# Design review: a minibinder against a Haloarcula TRAM domain-containing protein

The starting design is a helical, 90-residue minibinder that rests against strands and loops of its target, a TRAM domain-containing protein from Haloarcula.

Target sequence, possibly a single domain of the protein: MLKQQQRSCERASVVVSPMDDDGRMELRDVEADETYEVVDYIDSELATKLRSLSAGEAVNLELLSGSESGVFGAVRIESSGPSARFQ

Starting binder: SELLEVIKELLEVIDDMEEVEELVKNMEKKDLDYYVKEHDRLYNEFLKIAGRIGEIFKRSGSHFKFADEYIDQFMKVAKRVENLLKEKAQ

Backbone model:
Amino acid sequence: MLKQQQRSCERASVVVSPMDDDGRMELRDVEADETYEVVDYIDSELATKLRSLSAGEAVNLELLSGSESGVFGAVRIESSGPSARFQ
Amino acid sequence: SELLEVIKELLEVIDDMEEVEELVKNMEKKDLDYYVKEHDRLYNEFLKIAGRIGEIFKRSGSHFKFADEYIDQFMKVAKRVENLLKEKAQ
Repeated sequence: MLKQQQRSCERASVVVSPMDDDGRMELRDVEADETYEVVDYIDSELATKLRSLSAGEAVNLELLSGSESGVFGAVRIESSGPSARFQ
Repeated sequence: SELLEVIKELLEVIDDMEEVEELVKNMEKKDLDYYVKEHDRLYNEFLKIAGRIGEIFKRSGSHFKFADEYIDQFMKVAKRVENLLKEKAQ
């Protein structure tokens, strides 16, 4: 691989604003101490899992970025180890 | 998921075409045929990947809009490479 892919990332996160009626949710990346938004989900199973989360709950997400900074699509709940709460 | 794996293939082909773009900017004319073939190969690979994404959307009845953004990104970089190759061919 000659160039690092910049469109996929994992973020250990805490929910700031739960998913709303339009499917948008806000999370804080705990390592970067940054708030970001998820606006779409790769499938309905993932969206359903994430809709169940309340503010303050932890989740590790694999995300895809698009053209808008700080705005992502969620593609997978990731395990960072045995202690991940939402696997 | 099947869709995630295909999207990752799309992201790889985008990265490869972006690499071709950078190489073509500084290529020597003797390498033109090589990069024309690389552009064609990546474009054909992209068409297969985009078709697979479309079939997954059709079967699932769902849509992931970031895939559309990535398809557009590939089309844009592929067009830039095409234009560069035409300039270098003259």

From binder helix 1, Leu3 and Leu4 lean on target Ile42, Lys8 forms a salt bridge with target Glu62, and Leu11 lies against target Arg7. Binder Phe64, in a loop, and Phe66, in helix 3, cover a patch around target Asp40, Leu64 and Gly73. Further along helix 3, Glu69, Tyr70 and Gln73 supply hydrogen bonds.

Nothing here is measured: the structures are predictions, and each effect on binding is a computed judgment of the modelled interface. Every mutant is made from, and compared with, the best design so far, called the incumbent.

## 1. Glu19Ile

Glu19Ile, in helix 1, performs about as well as the starting design in silico. Neither side chain keeps steady contact with the target, which probably explains why trading a charge for a hydrocarbon matters so little. Glu19 stays.

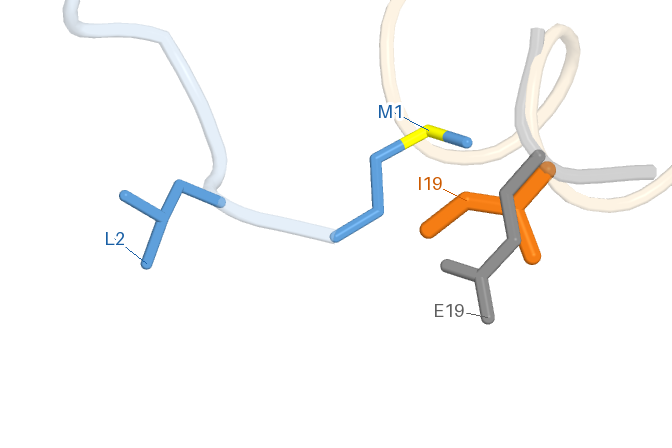
Glu19Ile with target Met1 and Leu2, showing the old side chain in gray, the new one in orange and the target's residues in blue. In every panel, a dashed line is a polar contact in that particular model; only those that persist from model to model count as bonds in the text.

## 2. Glu69Asp

With Glu69Asp in helix 3, the mutant underperforms in silico. Glutamate hydrogen-bonds to the backbone of target Ser67, whereas aspartate finds no lasting partner. The charge is the same, so the shorter reach is the likely cause. The edit is dropped.

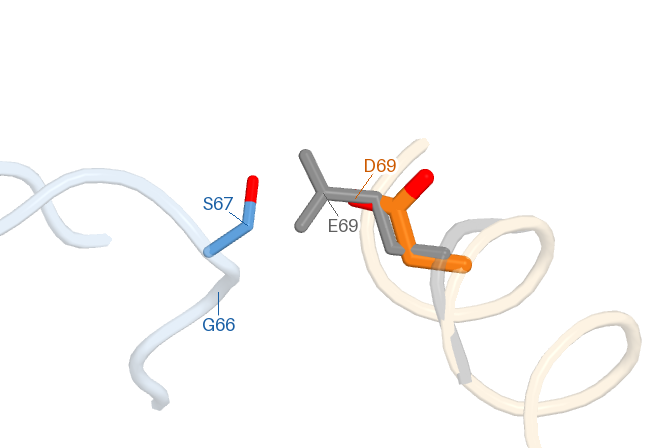
Glu69Asp with target Gly66 and Ser67.

## 3. Leu11Met

The helix 1 edit Leu11Met comes out level with the incumbent in silico. Methionine keeps leucine's contact with target Arg7 and also reaches target Leu64, while binder Tyr70 gains a hydrogen bond to the Arg7 backbone. These additions bring no predicted advantage, and Leu11 remains.

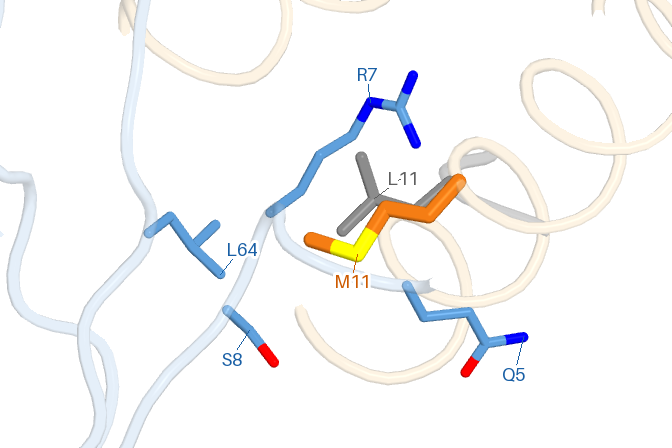
Leu11Met with target Gln5, Arg7, Ser8 and Leu64.

## 4. Phe64Val

Phe64Val, in the loop before helix 3, underperforms by a wide margin in silico. The phenylalanine touches target Asp40, Tyr41, Ile42, Leu64, Gly73 and Val75; with valine, the binder cannot be placed reliably. A small branched side chain probably cannot span this patch, so Phe64 is kept.

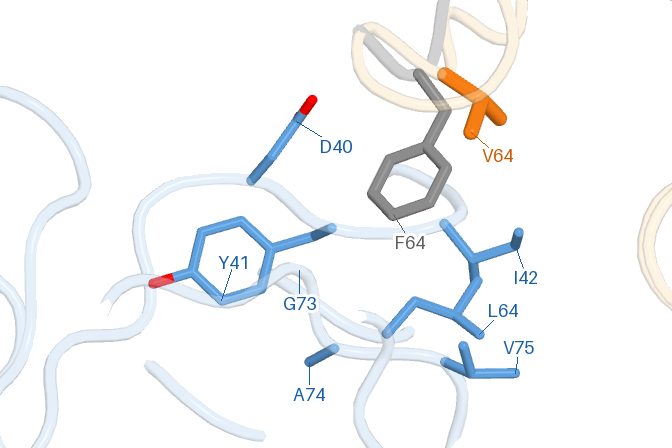
Phe64Val with target Asp40, Tyr41, Ile42, Leu64 and Gly73 to Val75.

## 5. Ile14Leu

Ile14Leu, in helix 1, outperforms the starting design in silico and becomes the incumbent. Isoleucine only grazes target Arg7, but leucine settles against it, perhaps because branching further from the backbone better suits the long arginine side chain. Binder Glu69 also gains contact with target Gly66 and another hydrogen bond to target Ser67.

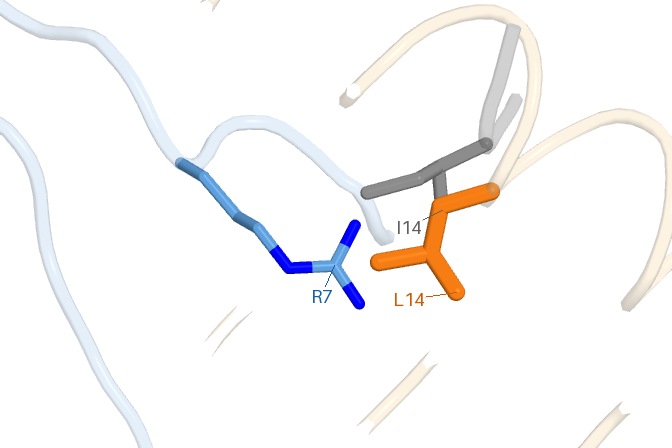
Ile14Leu with target Arg7.

## 6. Leu3Ala and Leu14Ile

Combining Leu3Ala and Leu14Ile in helix 1 gives a mutant that underperforms in silico. Ala3 still touches target Ile42, but Ile14 largely loses target Arg7, and binder Glu69 gives up its recent gains. A new contact between binder Glu19 and target Met1 does not compensate. The reversal at position 14 could explain the result, leaving the cost of Ala3 unknown. Both leucines stay.

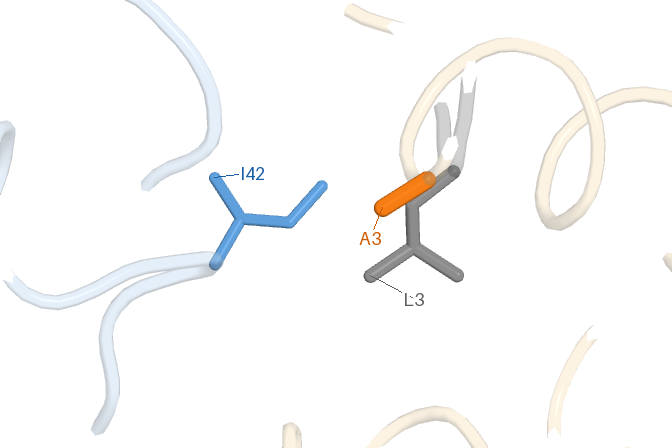
Leu3Ala with target Ile42.

## 7. Phe66Trp and Glu69Asn

The helix 3 pair Phe66Trp and Glu69Asn underperforms severely in silico and is discarded. In the incumbent, Phe66 nests among target Val39, Asp40, Leu64 to Gly66, Phe72 and Gly73, while Glu69 bonds to target Ser67. The mutant has no dependable modelled arrangement. Tryptophan may be too bulky or asparagine too short, but their effects cannot be separated.

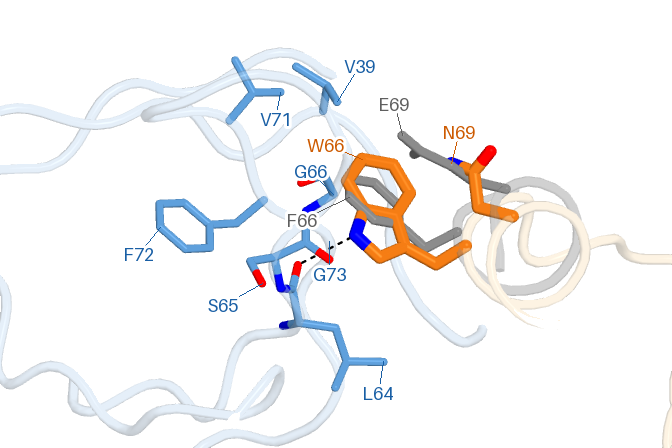
Phe66Trp and Glu69Asn with target Val39, Leu64 to Gly66 and Val71 to Gly73.

## 8. Leu4Tyr and Asp15Asn

Together, Leu4Tyr and Asp15Asn in helix 1 outperform the incumbent in silico, and both are carried forward. Tyr4 retains leucine's contacts with target Ile42 and Val75, adds target Leu64 and Glu62, and hydrogen-bonds to that glutamate. Asn15 replaces a salt bridge to target Arg7 with a hydrogen bond.

Binder Lys8, meanwhile, loses both its salt bridge to target Glu62 and its proximity to the like-charged target Arg76. Tyrosine's ring and polar tip plausibly suit this mixed surface, though neither edit can be credited alone.

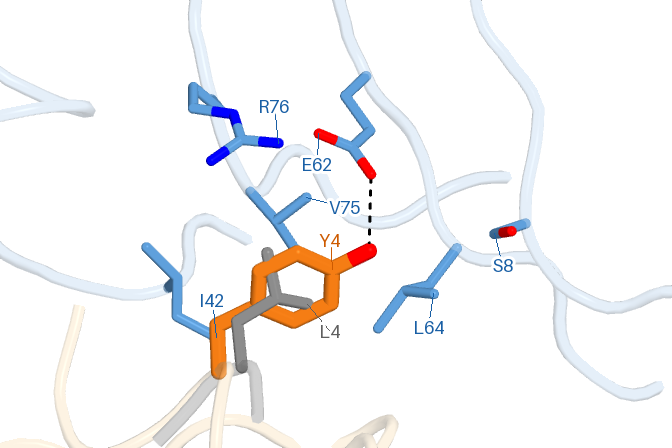
Leu4Tyr with target Ser8, Ile42, Glu62, Leu64, Val75 and Arg76.

## 9. Glu18Lys and Tyr70Phe

Glu18Lys in helix 1, paired with Tyr70Phe in helix 3, underperforms in silico. Lys18 forfeits a salt bridge to target Arg7. Phe70 still meets target Leu64 but loses Arg7 and the hydrogen bond to the target Ser65 backbone. Binder Leu14, Asn15 and Gln73 also let go of Arg7, a disruption that probably outweighs new contacts with target Gln5, Gln6 and Ser8. Either edit could be responsible, and neither is kept.

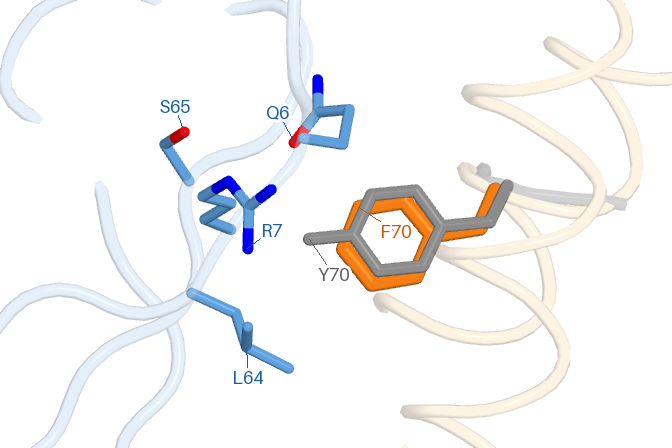
Tyr70Phe with target Gln6, Arg7, Leu64 and Ser65.

## 10. Tyr4Phe

In silico, Tyr4Phe underperforms the incumbent. The ring still rests on target Glu62, Leu64 and Val75, but the hydrogen bond to Glu62 and the contact with target Ile42 disappear. Since only the hydroxyl is removed, that group appears to matter, perhaps partly by positioning the ring. Tyr4 stays.

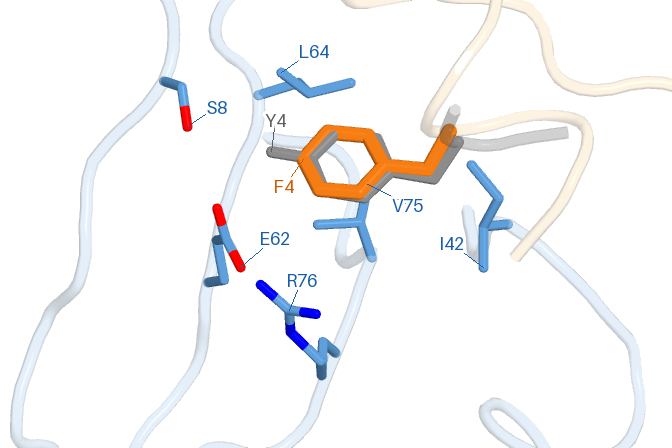
Tyr4Phe with target Ser8, Ile42, Glu62, Leu64, Val75 and Arg76.

## 11. Ile7Val and Phe66Pro

The mutant carrying Ile7Val in helix 1 and Phe66Pro in helix 3 underperforms in silico and is set aside. Binder position 7 makes only glancing contact either way, whereas Pro66 retains just target Leu64 from phenylalanine's broad footprint. Binder Lys65 also stops packing against target Asp40, although binder Lys8 regains its salt bridge. Losing the ring is the likelier cause, but is not tested alone.

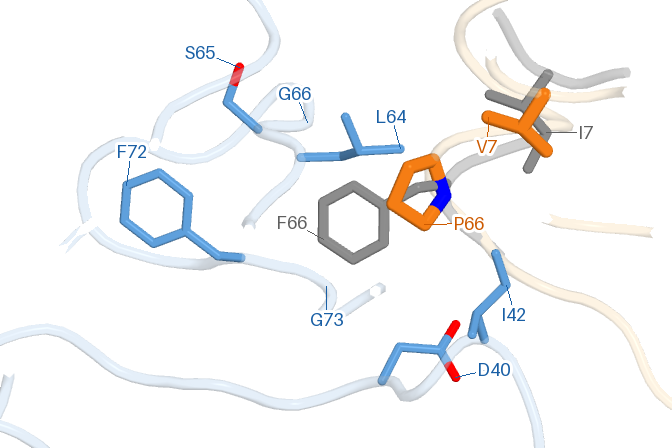
Phe66Pro and Ile7Val with target Asp40, Ile42, Leu64 to Gly66, Phe72 and Gly73.

## 12. Lys8Tyr

Lys8Tyr, in helix 1, outperforms the incumbent in silico and is adopted. The lysine has no steady partner at this stage, while tyrosine hydrogen-bonds to target Ser8 and Glu62 and lies against target Ser8 and Leu64. Binder Tyr4 exchanges target Leu64 for contact and a hydrogen bond with target Arg76, and binder Ile7 now meets Leu64. One helical turn apart, the two tyrosines seem to form a polar network around Glu62.

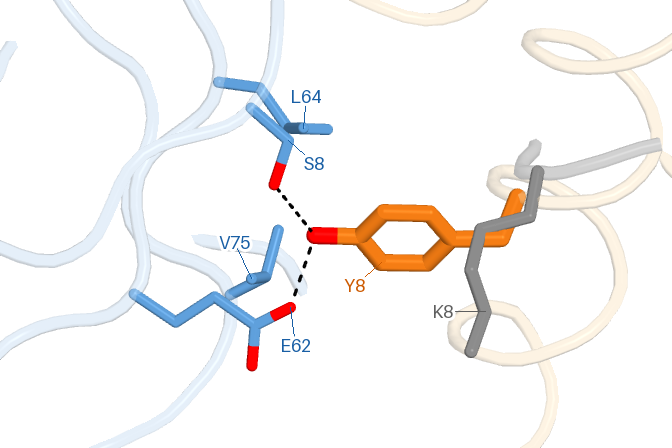
Lys8Tyr with target Ser8, Glu62, Leu64 and Val75.

## 13. Glu18Pro and Lys25His

With Glu18Pro and Lys25His in helix 1, the mutant roughly matches the incumbent in silico. Pro18 loses the salt bridge to target Arg7, binder Glu22 leaves target Leu2, and binder position 25 has no regular contact in either form. The salt bridge therefore looks dispensable. Neither edit is taken up.

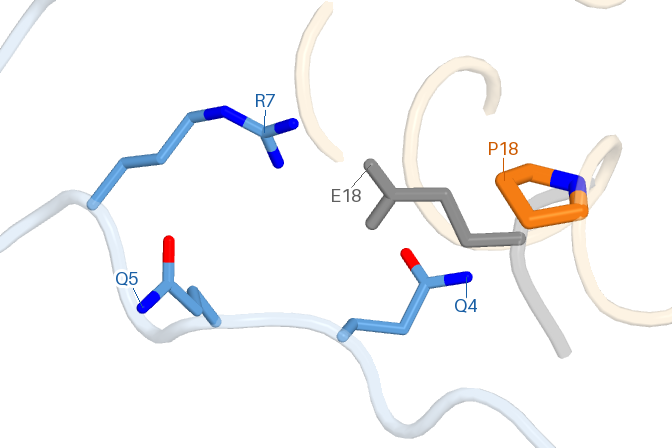
Glu18Pro with target Gln4, Gln5 and Arg7.

## 14. Tyr8Leu

Tyr8Leu underperforms heavily in silico. Leucine keeps none of tyrosine's contacts with target Ser8, Glu62 and Leu64. Binder Tyr4 also loses its bond to target Arg76, and replaces binder Ile7 against Leu64. Hydrophobic character alone seems insufficient where a longer side chain can reach polar partners, so Tyr8 is retained.

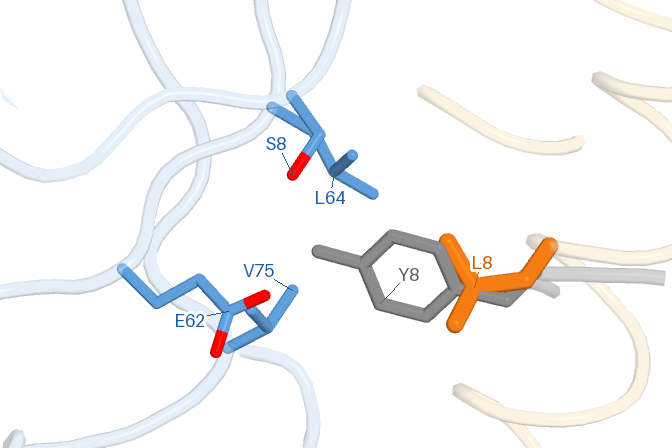
Tyr8Leu with target Ser8, Glu62, Leu64 and Val75.

## 15. Tyr4Trp

The Tyr4Trp mutant greatly underperforms the incumbent in silico. Tryptophan still covers target Ile42, Val75 and Arg76 but lacks the hydrogen bonds to target Glu62 and Arg76. Nearby, binder Tyr8 loses its bond to target Ser8, and binder Ile7 slips off target Leu64. The larger ring probably cannot stand in for the hydroxyl and may disturb its neighbours. Tyr4 remains.

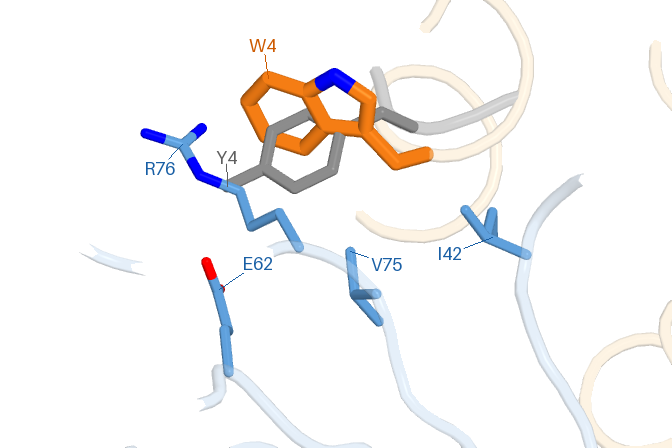
Tyr4Trp with target Ile42, Glu62, Val75 and Arg76.

## 16. Ile7Met

Ile7Met leaves performance essentially unchanged in silico. Both side chains reach from helix 1 to target Leu64, suggesting that this contact tolerates different hydrophobic shapes. The incumbent keeps Ile7.

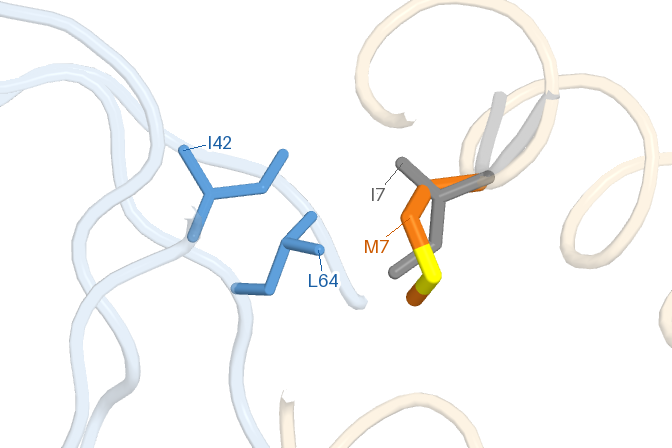
Ile7Met with target Ile42 and Leu64.

## 17. Leu11Ala and Gln73Glu

When Leu11Ala in helix 1 joins Gln73Glu in helix 3, the mutant underperforms sharply in silico. Leu11 presses against target Arg7 and Gln73 hydrogen-bonds to it, but their replacements only brush it, despite glutamate's complementary charge. Other losses include the contact of binder Tyr70 with target Leu64. A looser fit around Arg7 is a plausible cause, with each edit's share unknown. Both are rejected.

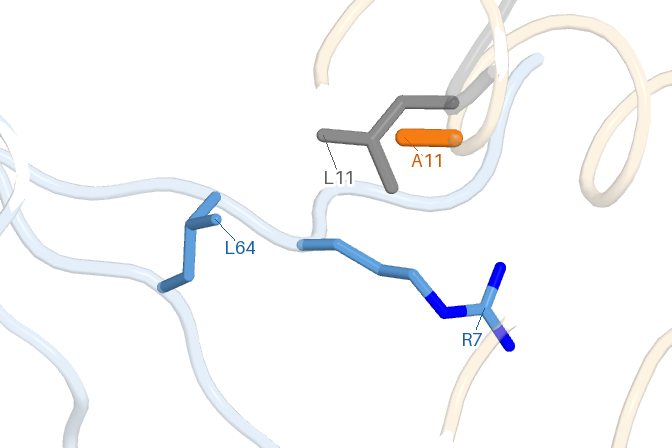
Leu11Ala with target Arg7 and Leu64.

## 18. Glu22Asn

Glu22Asn, in helix 1, is on a par with the incumbent in silico. Glutamate touches target Leu2 and asparagine has no consistent partner, so this peripheral contact appears to contribute little. Glu22 stays.

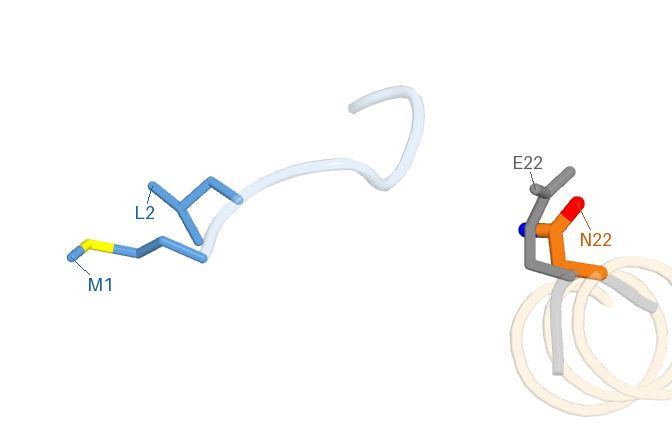
Glu22Asn with target Met1 and Leu2.

## 19. Tyr4Leu and Asn15Asp

Restoring two starting residues through Tyr4Leu and Asn15Asp makes the mutant underperform in silico. Leu4 holds target Ile42 and Val75 but loses target Glu62 and Arg76, and binder Ile7 parts from target Leu64. Asp15 forms salt bridges with target Lys3 and Arg7, yet these do not rescue the pair. The other edits at position 4 suggest that the missing tyrosine contributes. The incumbent stands.

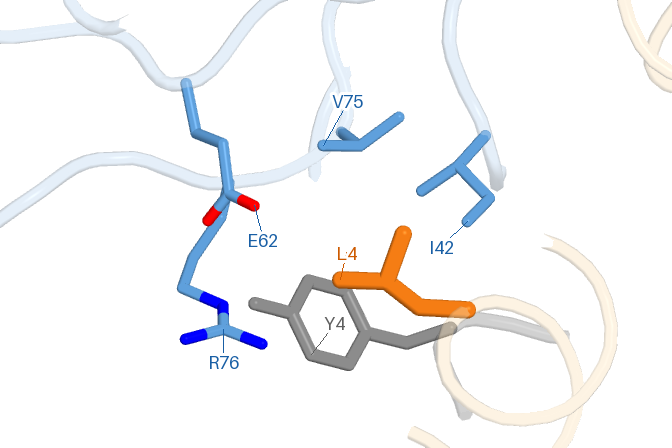
Tyr4Leu with target Ile42, Glu62, Val75 and Arg76.

## The resulting design

The best design carries Leu4Tyr, Lys8Tyr, Ile14Leu and Asp15Asn, all in helix 1. It far outperforms the starting design in silico, and its interface is predicted with confidence.

Final binder: SELYEVIYELLEVLNDMEEVEELVKNMEKKDLDYYVKEHDRLYNEFLKIAGRIGEIFKRSGSHFKFADEYIDQFMKVAKRVENLLKEKAQ

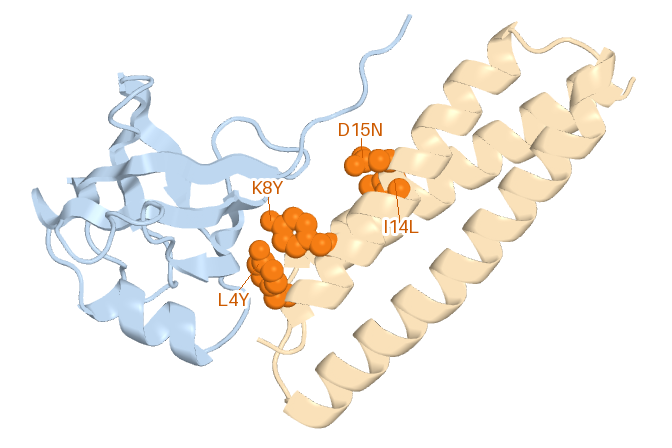
The whole final complex, with the target in pale blue, the binder in pale orange and side chains that differ from the start as orange spheres.

## What this target wants from a binder

The predictions favor tyrosines at binder positions 4 and 8, where rings cover target Ile42, Leu64 and Val75 while hydroxyls reach target Ser8, Glu62 and Arg76. They also favor keeping binder Phe64 and, on evidence from paired edits only, Phe66, over the patch around target Asp40 and Gly73.

Around target Arg7, the models prefer close packing and neutral hydrogen bonds, supplied by binder Leu11, Leu14, Asn15, Tyr70 and Gln73. Of these, only Leu14 has its benefit isolated. Methionine is tolerated at binder positions 7 and 11, and positions 19, 22 and 25 appear to matter little.

For predicted binding, avoid shrinking the phenylalanines, replacing the interface tyrosines with side chains that lack a hydroxyl, or assuming that tryptophan improves on a smaller ring. An extra contact or salt bridge does not by itself make a better modelled interface.